# Editing a minibinder against a Chloroflexota CoA transferase

The target was a CoA transferase from a Chloroflexota bacterium, possibly just one domain of it.

Target sequence: MTTDRGQETEHPGARRYACPDGAIRIAVESAEQWHSLAVCLGRPELAYEGSWQVARKAPADGPLAAVVASMFAEDTAQRWQARLEAHGVPCTVVA

Starting binder: SISERIKRLKPLAKFLKIIKAVLKEGAFDKDELKSILKDLKRVIKQELGDDDDDDDEVKELKKELEELMKEIEELIKEMEKKQ

Computed backbone of the complex, before any changes:
Amino acid sequence: MTTDRGQETEHPGARRYACPDGAIRIAVESAEQWHSLAVCLGRPELAYEGSWQVARKAPADGPLAAVVASMFAEDTAQRWQARLEAHGVPCTVVA
Amino acid sequence: SISERIKRLKPLAKFLKIIKAVLKEGAFDKDELKSILKDLKRVIKQELGDDDDDDDEVKELKKELEELMKEIEELIKEMEKKQ
Repeated sequence: MTTDRGQETEHPGARRYACPDGAIRIAVESAEQWHSLAVCLGRPELAYEGSWQVARKAPADGPLAAVVASMFAEDTAQRWQARLEAHGVPCTVVA
Repeated sequence: SISERIKRLKPLAKFLKIIKAVLKEGAFDKDELKSILKDLKRVIKQELGDDDDDDDEVKELKKELEELMKEIEELIKEMEKKQ
């Protein structure tokens, strides 16, 4: 059982993502942080002008989140945290 | 170079496919839809440039992008009518 709380306002830049060894929560709050996330993920298609305005309103479990999830699935939460923190992307390993 | 153009255009096609899918499932108001369309048109204009490309792969990518953009424009117009 993960939680019995009601729905939170989550989106692809502000949710948990599974990694092979655990999970990481990211909390993007700006276009700059979204761009930095896209760079860290190696997904330049996430950083075009206007992408943050779409991302912050996109479904938390929709097609954009699926792209982000596929990248987080490829490395450990600790390694992702180190890279994201180095680029100023707010995140927390969630065991 | 042609290789660098392809490296820029392929992610853009992925971007437009993602945007189209998100628009169908997102809750965007009319002002947000207008802003999204404006941003997309600017990006497409910057990336497509002149139509005089010799490379067949670049031409196919530009055609795909133009088709995707047309589909997105039609989708946005339909969504704006429902508001």

All structures and binding effects described here were computed, not measured.

## Pro11Glu and Arg42Phe

The first mutant, Pro11Glu with Arg42Phe, greatly underperformed the starting design in silico and could not be placed reliably on the target. In the binder's first helix, Pro11 had rested against target Pro44 and Glu45; in its second, Arg42 had formed a salt bridge with target Glu49. Adding an acid near one glutamate and removing the partner of another could each have been costly.

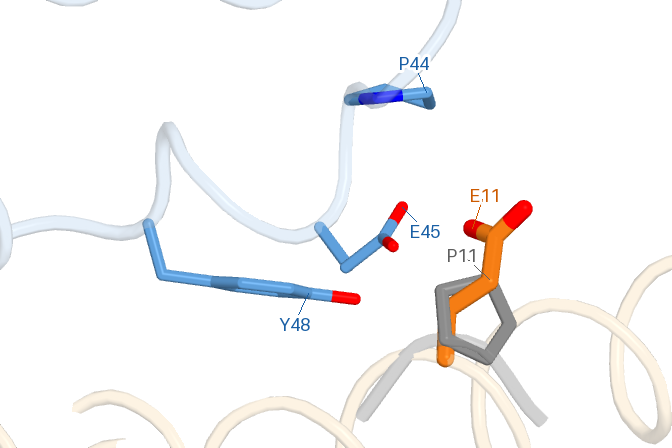
Pro11Glu near target Pro44, Glu45 and Tyr48, with the old side chain gray, the new one orange and target residues blue. Here and below, any dashes link polar atoms that lie close in one sampled model; the text counts only contacts that most of the models share.

## Leu12Ile and Lys14Glu

Leu12Ile and Lys14Glu, both in the first helix, brought a large predicted loss, with no dependable binding mode. Leu12 had packed against target Tyr48 and hydrogen-bonded to it through the backbone, while Lys14 had lain against target Glu45. Repulsion between Glu14 and that acid seemed plausible, though the edits were not separated.

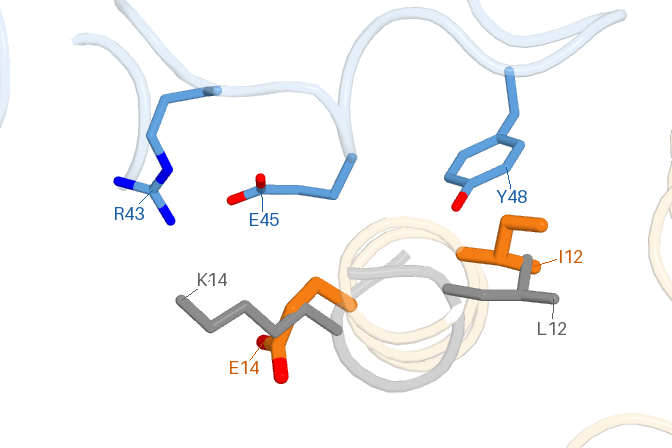
Lys14Glu and Leu12Ile, overlaid on the earlier pose, with target Arg43, Glu45 and Tyr48.

## Phe15Gln and Phe28Thr

With Phe15Gln and Phe28Thr, the binder underperformed badly in silico, and its position became uncertain. Phe15, in the first helix, had covered target Glu45, Tyr48 and Ser51. Phe28, in the loop between the first two helices, had leaned on target Val54 and Lys57. Smaller, polar side chains probably could not replace those broad nonpolar surfaces.

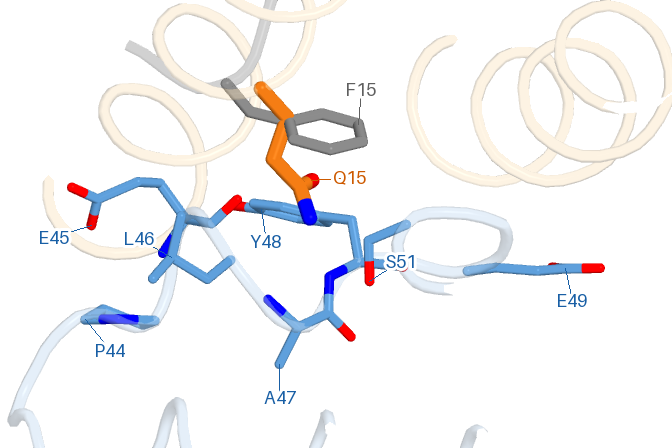
Phe15Gln, overlaid on the earlier pose, with target residues including Glu45, Tyr48 and Ser51.

## Phe15Asn and Val22Met

Pairing Phe15Asn with Val22Met also gave a large predicted loss, and no trustworthy complex emerged. Val22, farther along the first helix, had nestled among target Val54, Ala58 and Leu64. Methionine may have been too long for that space, or the loss of the Phe15 ring may have been enough.

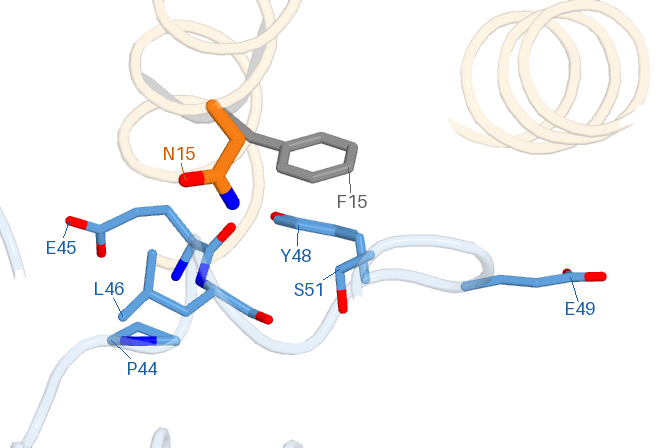
Phe15Asn, superimposed on the earlier pose, beside target Glu45, Tyr48 and Ser51.

## Lys14Ala

Lys14Ala alone underperformed by a wide margin in silico. Where lysine had packed against target Glu45, alanine made no lasting contact, and a new contact between binder Phe15 and target Leu46 did not compensate. The position seemed to need lysine's reach, and perhaps its positive charge.

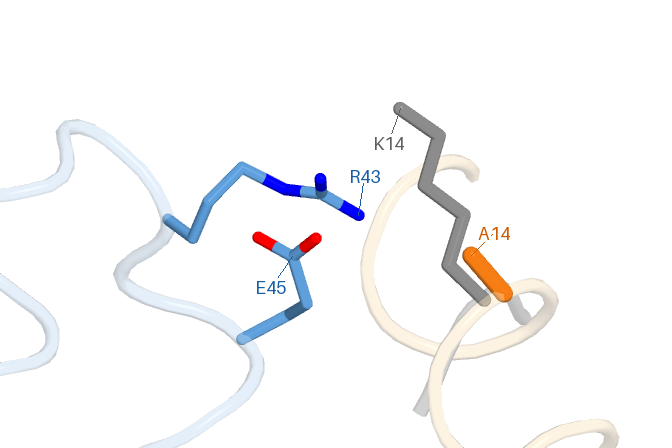
Lys14Ala with target Arg43 and Glu45.

## Phe15Leu and Gly26Tyr

A large predicted loss followed Phe15Leu and Gly26Tyr, leaving the docking unresolved. Leucine kept position 15 hydrophobic but lacked the flat ring that had met target Tyr48. Gly26 had only grazed target Lys57 and Pro59, yet a tyrosine could have crowded them or strained the binder's loop. Either edit might have been responsible.

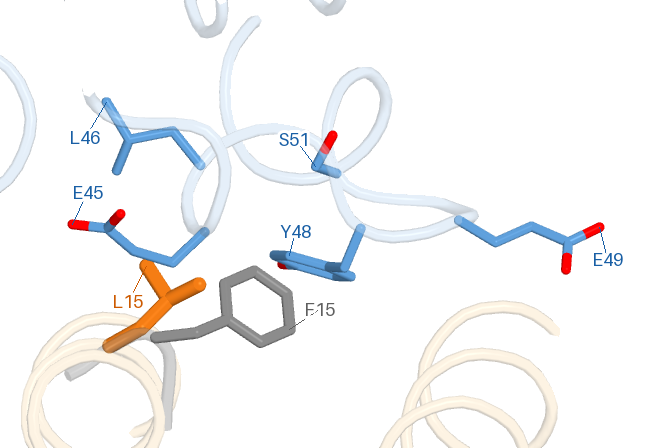
Phe15Leu among target Glu45, Leu46, Tyr48, Glu49 and Ser51.

## Leu12Val

The Leu12Val mutant outperformed the starting design in silico and became the working design. Valine kept both the packing and the backbone hydrogen bond with target Tyr48. Elsewhere, binder Arg8 lost its backbone hydrogen bond to that tyrosine, and Pro11 lost touch with target Glu45. The shorter side chain may have let the first helix settle better, but the contacts did not explain the gain.

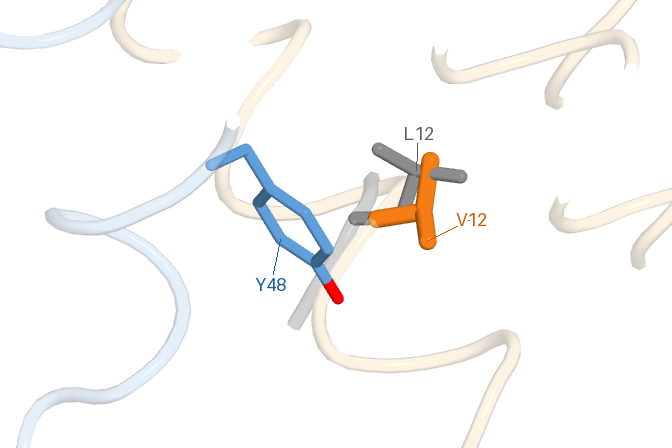
Leu12Val beside target Tyr48.

## Glu25Gln and Val43Asn

Glu25Gln with Val43Asn heavily underperformed the working design in silico. Position 25, ending the first helix, shifted its contact from target Pro63 to Pro59. In the second helix, Asn43 packed against target Tyr48 and Glu49 as valine had, adding a hydrogen bond to the Glu49 backbone. Despite some new contacts elsewhere, binder Pro11 lost its packing on Tyr48, Val12 its hydrogen bond to that residue, and Arg42 its packing on Glu49.

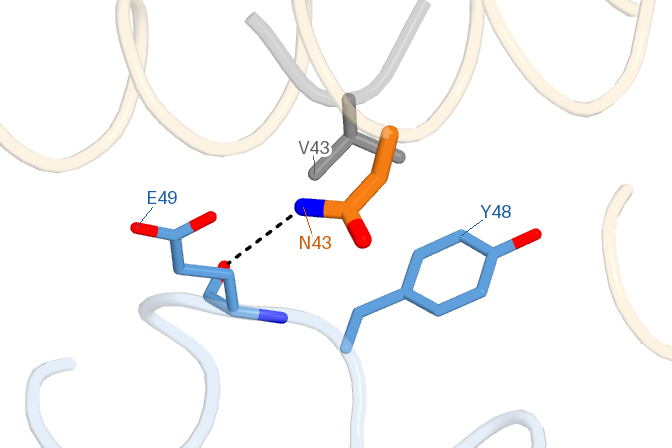
Val43Asn with target Tyr48 and Glu49.

## Val43Asn

By itself, Val43Asn produced a large predicted loss, so Glu25Gln was not needed for the drop. Asparagine again bonded to the target's Glu49 backbone, while the Pro11 packing and Val12 hydrogen bond at target Tyr48 disappeared, as did binder Lys14's contact with target Glu45. A polar amide beside the tyrosine apparently disturbed its fit against the first helix.

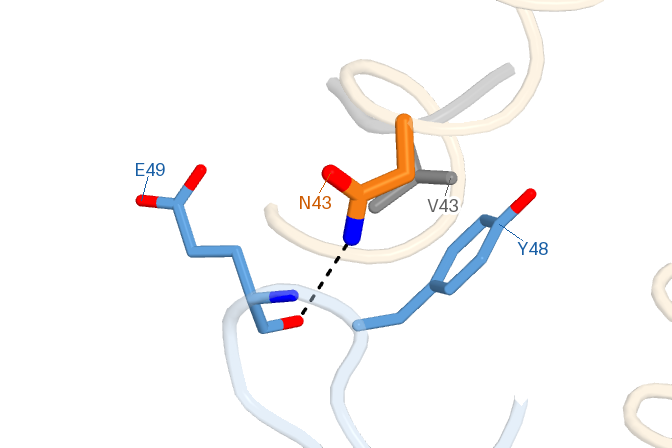
Val43Asn next to target Tyr48 and Glu49.

## Ala27Asp and Asp39Ser

Together, Ala27Asp and Asp39Ser yielded a predicted gain, and both joined Leu12Val in the working design. Asp39, in the second helix, had packed against target Glu49 and Gly50, bringing two negative charges close together. Serine removed that repulsion and hydrogen-bonded to Glu49, and binder Ser35 gained a hydrogen bond to target Gln53. Loop position 27 only brushed target Lys57 before and after. Ser39 was thus the likelier contributor, although it was not tested separately.

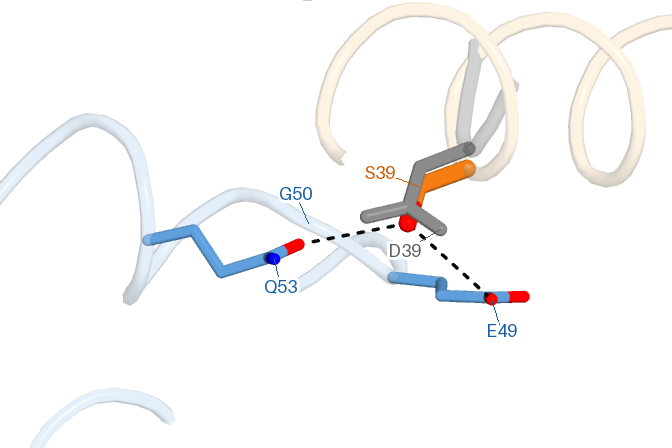
Asp39Ser with target Glu49, Gly50 and Gln53.

## Ser39Tyr

Ser39Tyr sharply underperformed in silico, with no credible placement of the binder. Serine had fitted against target Glu49 and hydrogen-bonded to it. Tyrosine also has a hydroxyl, but carries it on a long, rigid ring that was probably too bulky this close to the target's loop.

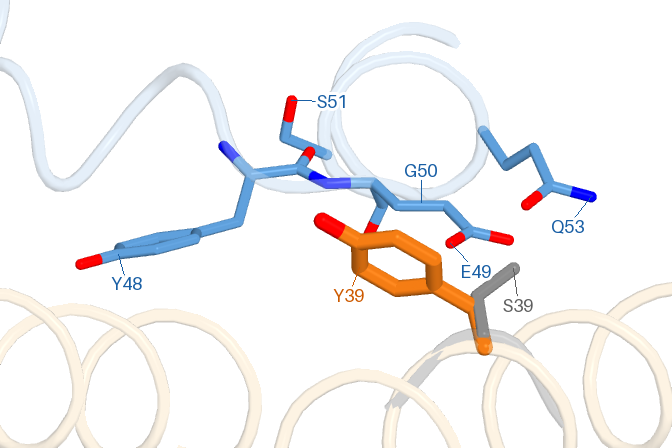
Ser39Tyr, overlaid on the earlier pose, with target residues including Glu49, Gly50 and Gln53.

## Ile36Glu and Arg42Leu

The second-helix edits Ile36Glu and Arg42Leu led to a large predicted loss, and the binder docked differently. Ile36 had packed against target Val54, whereas Glu36 lay by target Ala58, Pro59 and Pro63. Leu42 had no persistent contact in place of arginine's salt bridge to target Glu49. Putting a charge on a hydrophobic patch and breaking an ion pair could both have undermined the original arrangement.

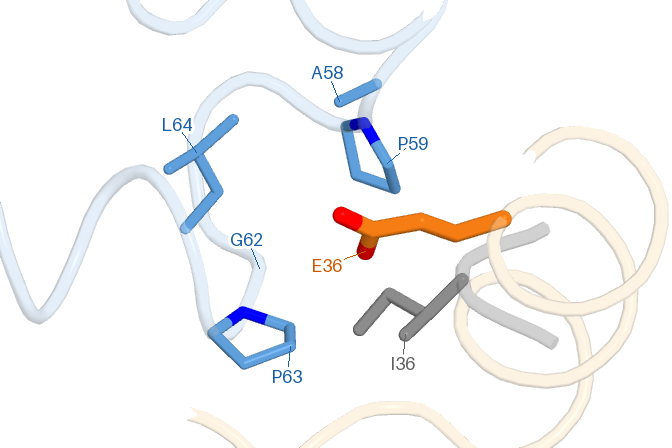
Ile36Glu, with the old binder laid onto the new pose, near target Ala58, Pro59 and Pro63.

## Ile19Val and Asp27Asn

Ile19Val combined with Asp27Asn outperformed the working design in silico, and both edits were kept. In the first helix, Val19 packed against target Val54 just as isoleucine had. Asn27, like the aspartate, scarcely reached target Lys57. The unchanged contacts neither explained the gain nor showed which edit supplied it.

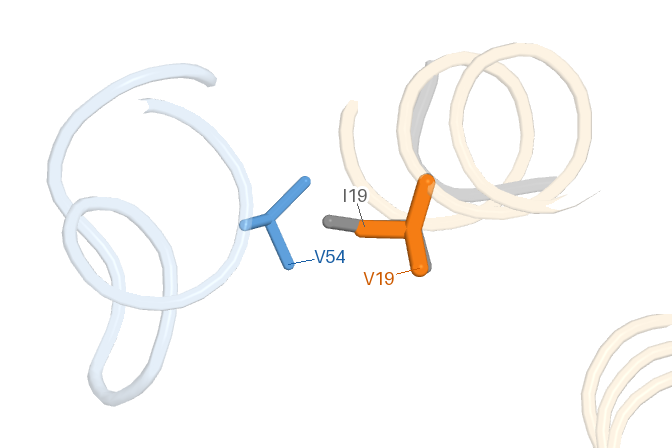
Ile19Val beside target Val54.

## Val43Asn and Asp55His

Adding Val43Asn and Asp55His to the updated working design caused a large predicted loss. Binder position 55, in a loop, had no stable target contact with either side chain. Asn43 bonded to the target's Glu49 backbone, but Pro11 packing and the Val12 hydrogen bond at target Tyr48 were again lost, along with binder Phe28's contact with target Val54.

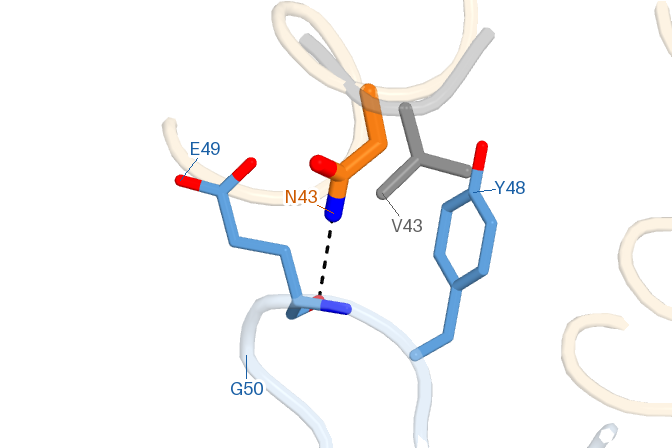
Val43Asn with target Tyr48, Glu49 and Gly50.

## Arg5Gln and Val43Asn

The mutant carrying Arg5Gln and Val43Asn likewise underperformed severely in silico. Neither side chain at position 5, early in the first helix, engaged the target consistently. Asn43 formed the same bond to target Glu49, and the same Pro11, Val12 and Phe28 interactions vanished, pointing to the shared asparagine.

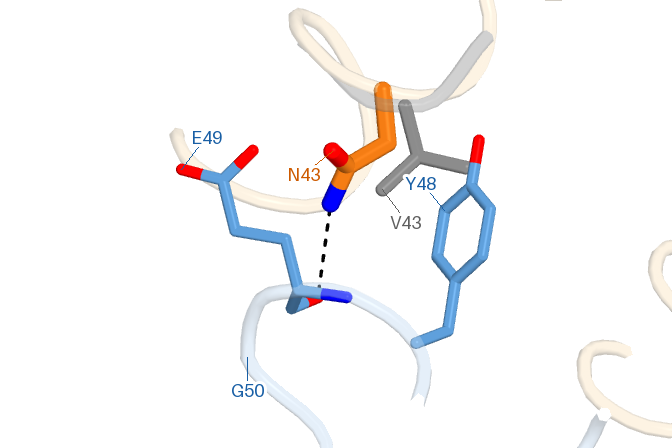
Val43Asn near target Tyr48, Glu49 and Gly50.

## Val43Asn

Made alone on this working design, Val43Asn again meant a large predicted loss. This time asparagine packed only against target Tyr48, and binder Ser39 lost its hydrogen bond to target Glu49. The Val12 backbone hydrogen bond to Tyr48 was missing, as in every Asn43 mutant, suggesting that valine helped hold the tyrosine in place.

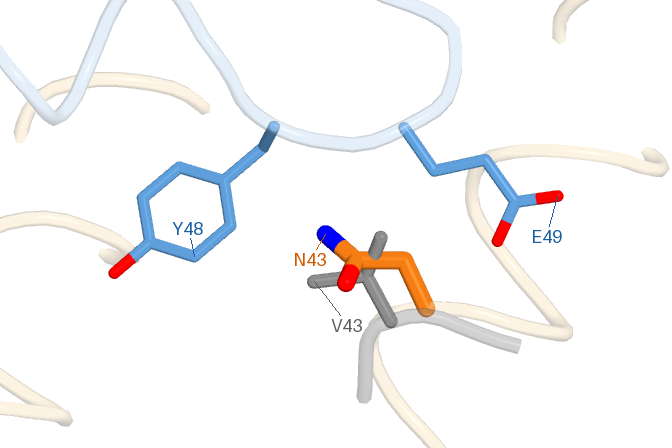
Val43Asn alongside target Tyr48 and Glu49.

## Val19Met and Phe28Gln

For Val19Met with Phe28Gln, the predicted loss was large and no convincing complex formed. Both original residues had packed against target Val54, with Phe28 also covering target Lys57. Methionine may have overfilled the site, while glutamine gave up the aromatic surface; their effects could not be told apart.

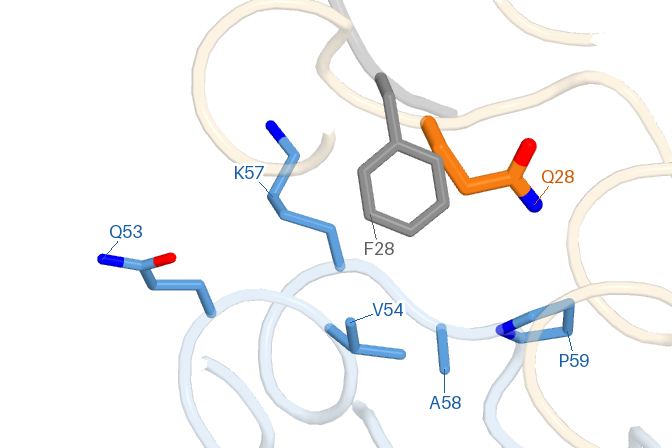
Phe28Gln, overlaid on the earlier pose, with target Gln53, Val54, Lys57, Ala58 and Pro59.

## Leu12Val, Ile19Val, Ala27Asn and Asp39Ser

The best design carried these four changes from the start, which it far outperformed in silico, and its interface was predicted with confidence.

Final sequence: SISERIKRLKPVAKFLKIVKAVLKEGNFDKDELKSILKSLKRVIKQELGDDDDDDDEVKELKKELEELMKEIEELIKEMEKKQ

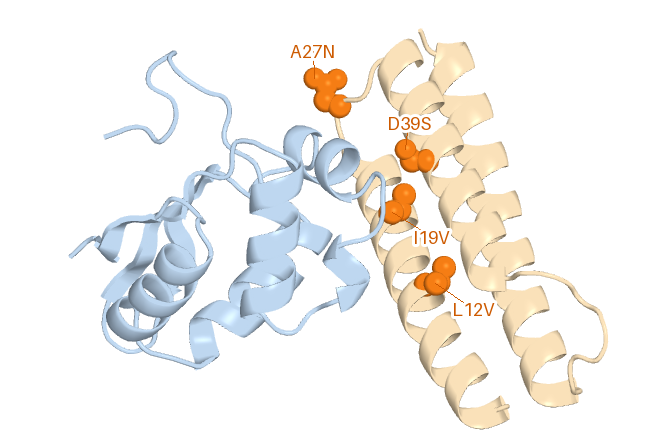
The final complex, with the target pale blue, the binder pale orange and side chains that differ from the start as orange spheres.

## What this target wants from a binder

The predictions favored nonpolar packing around target Tyr48, supplied by binder Pro11, Val12, Phe15 and Val43, with a hydrogen bond from the Val12 backbone. Valine was preferred to leucine at 12 and to asparagine at 43, even when asparagine added a hydrogen bond. Every mutant replacing Phe15 underperformed, although each carried a second edit.

They also favored hydrophobic cover for target Val54, from binder Val19, Val22, Phe28 and Ile36, extended by Ile18 and Ala21 onto target Leu64 and Pro63. Methionine at 19 or 22 and polar residues at 28 or 36 appeared only in losing pairs, so these are tentative things to avoid.

Among the polar contacts, the favored design set binder Lys14 against target Glu45, paired binder Arg42 with target Glu49 and binder Glu32 with target Lys57, and hydrogen-bonded binder Ser35 to target Gln53. Position 39 appeared to want a small, neutral hydrogen-bond donor such as serine. The predictions argued against bulk at 39, trimming Lys14 to alanine and, less directly, placing acids beside the target's Glu45 or Glu49.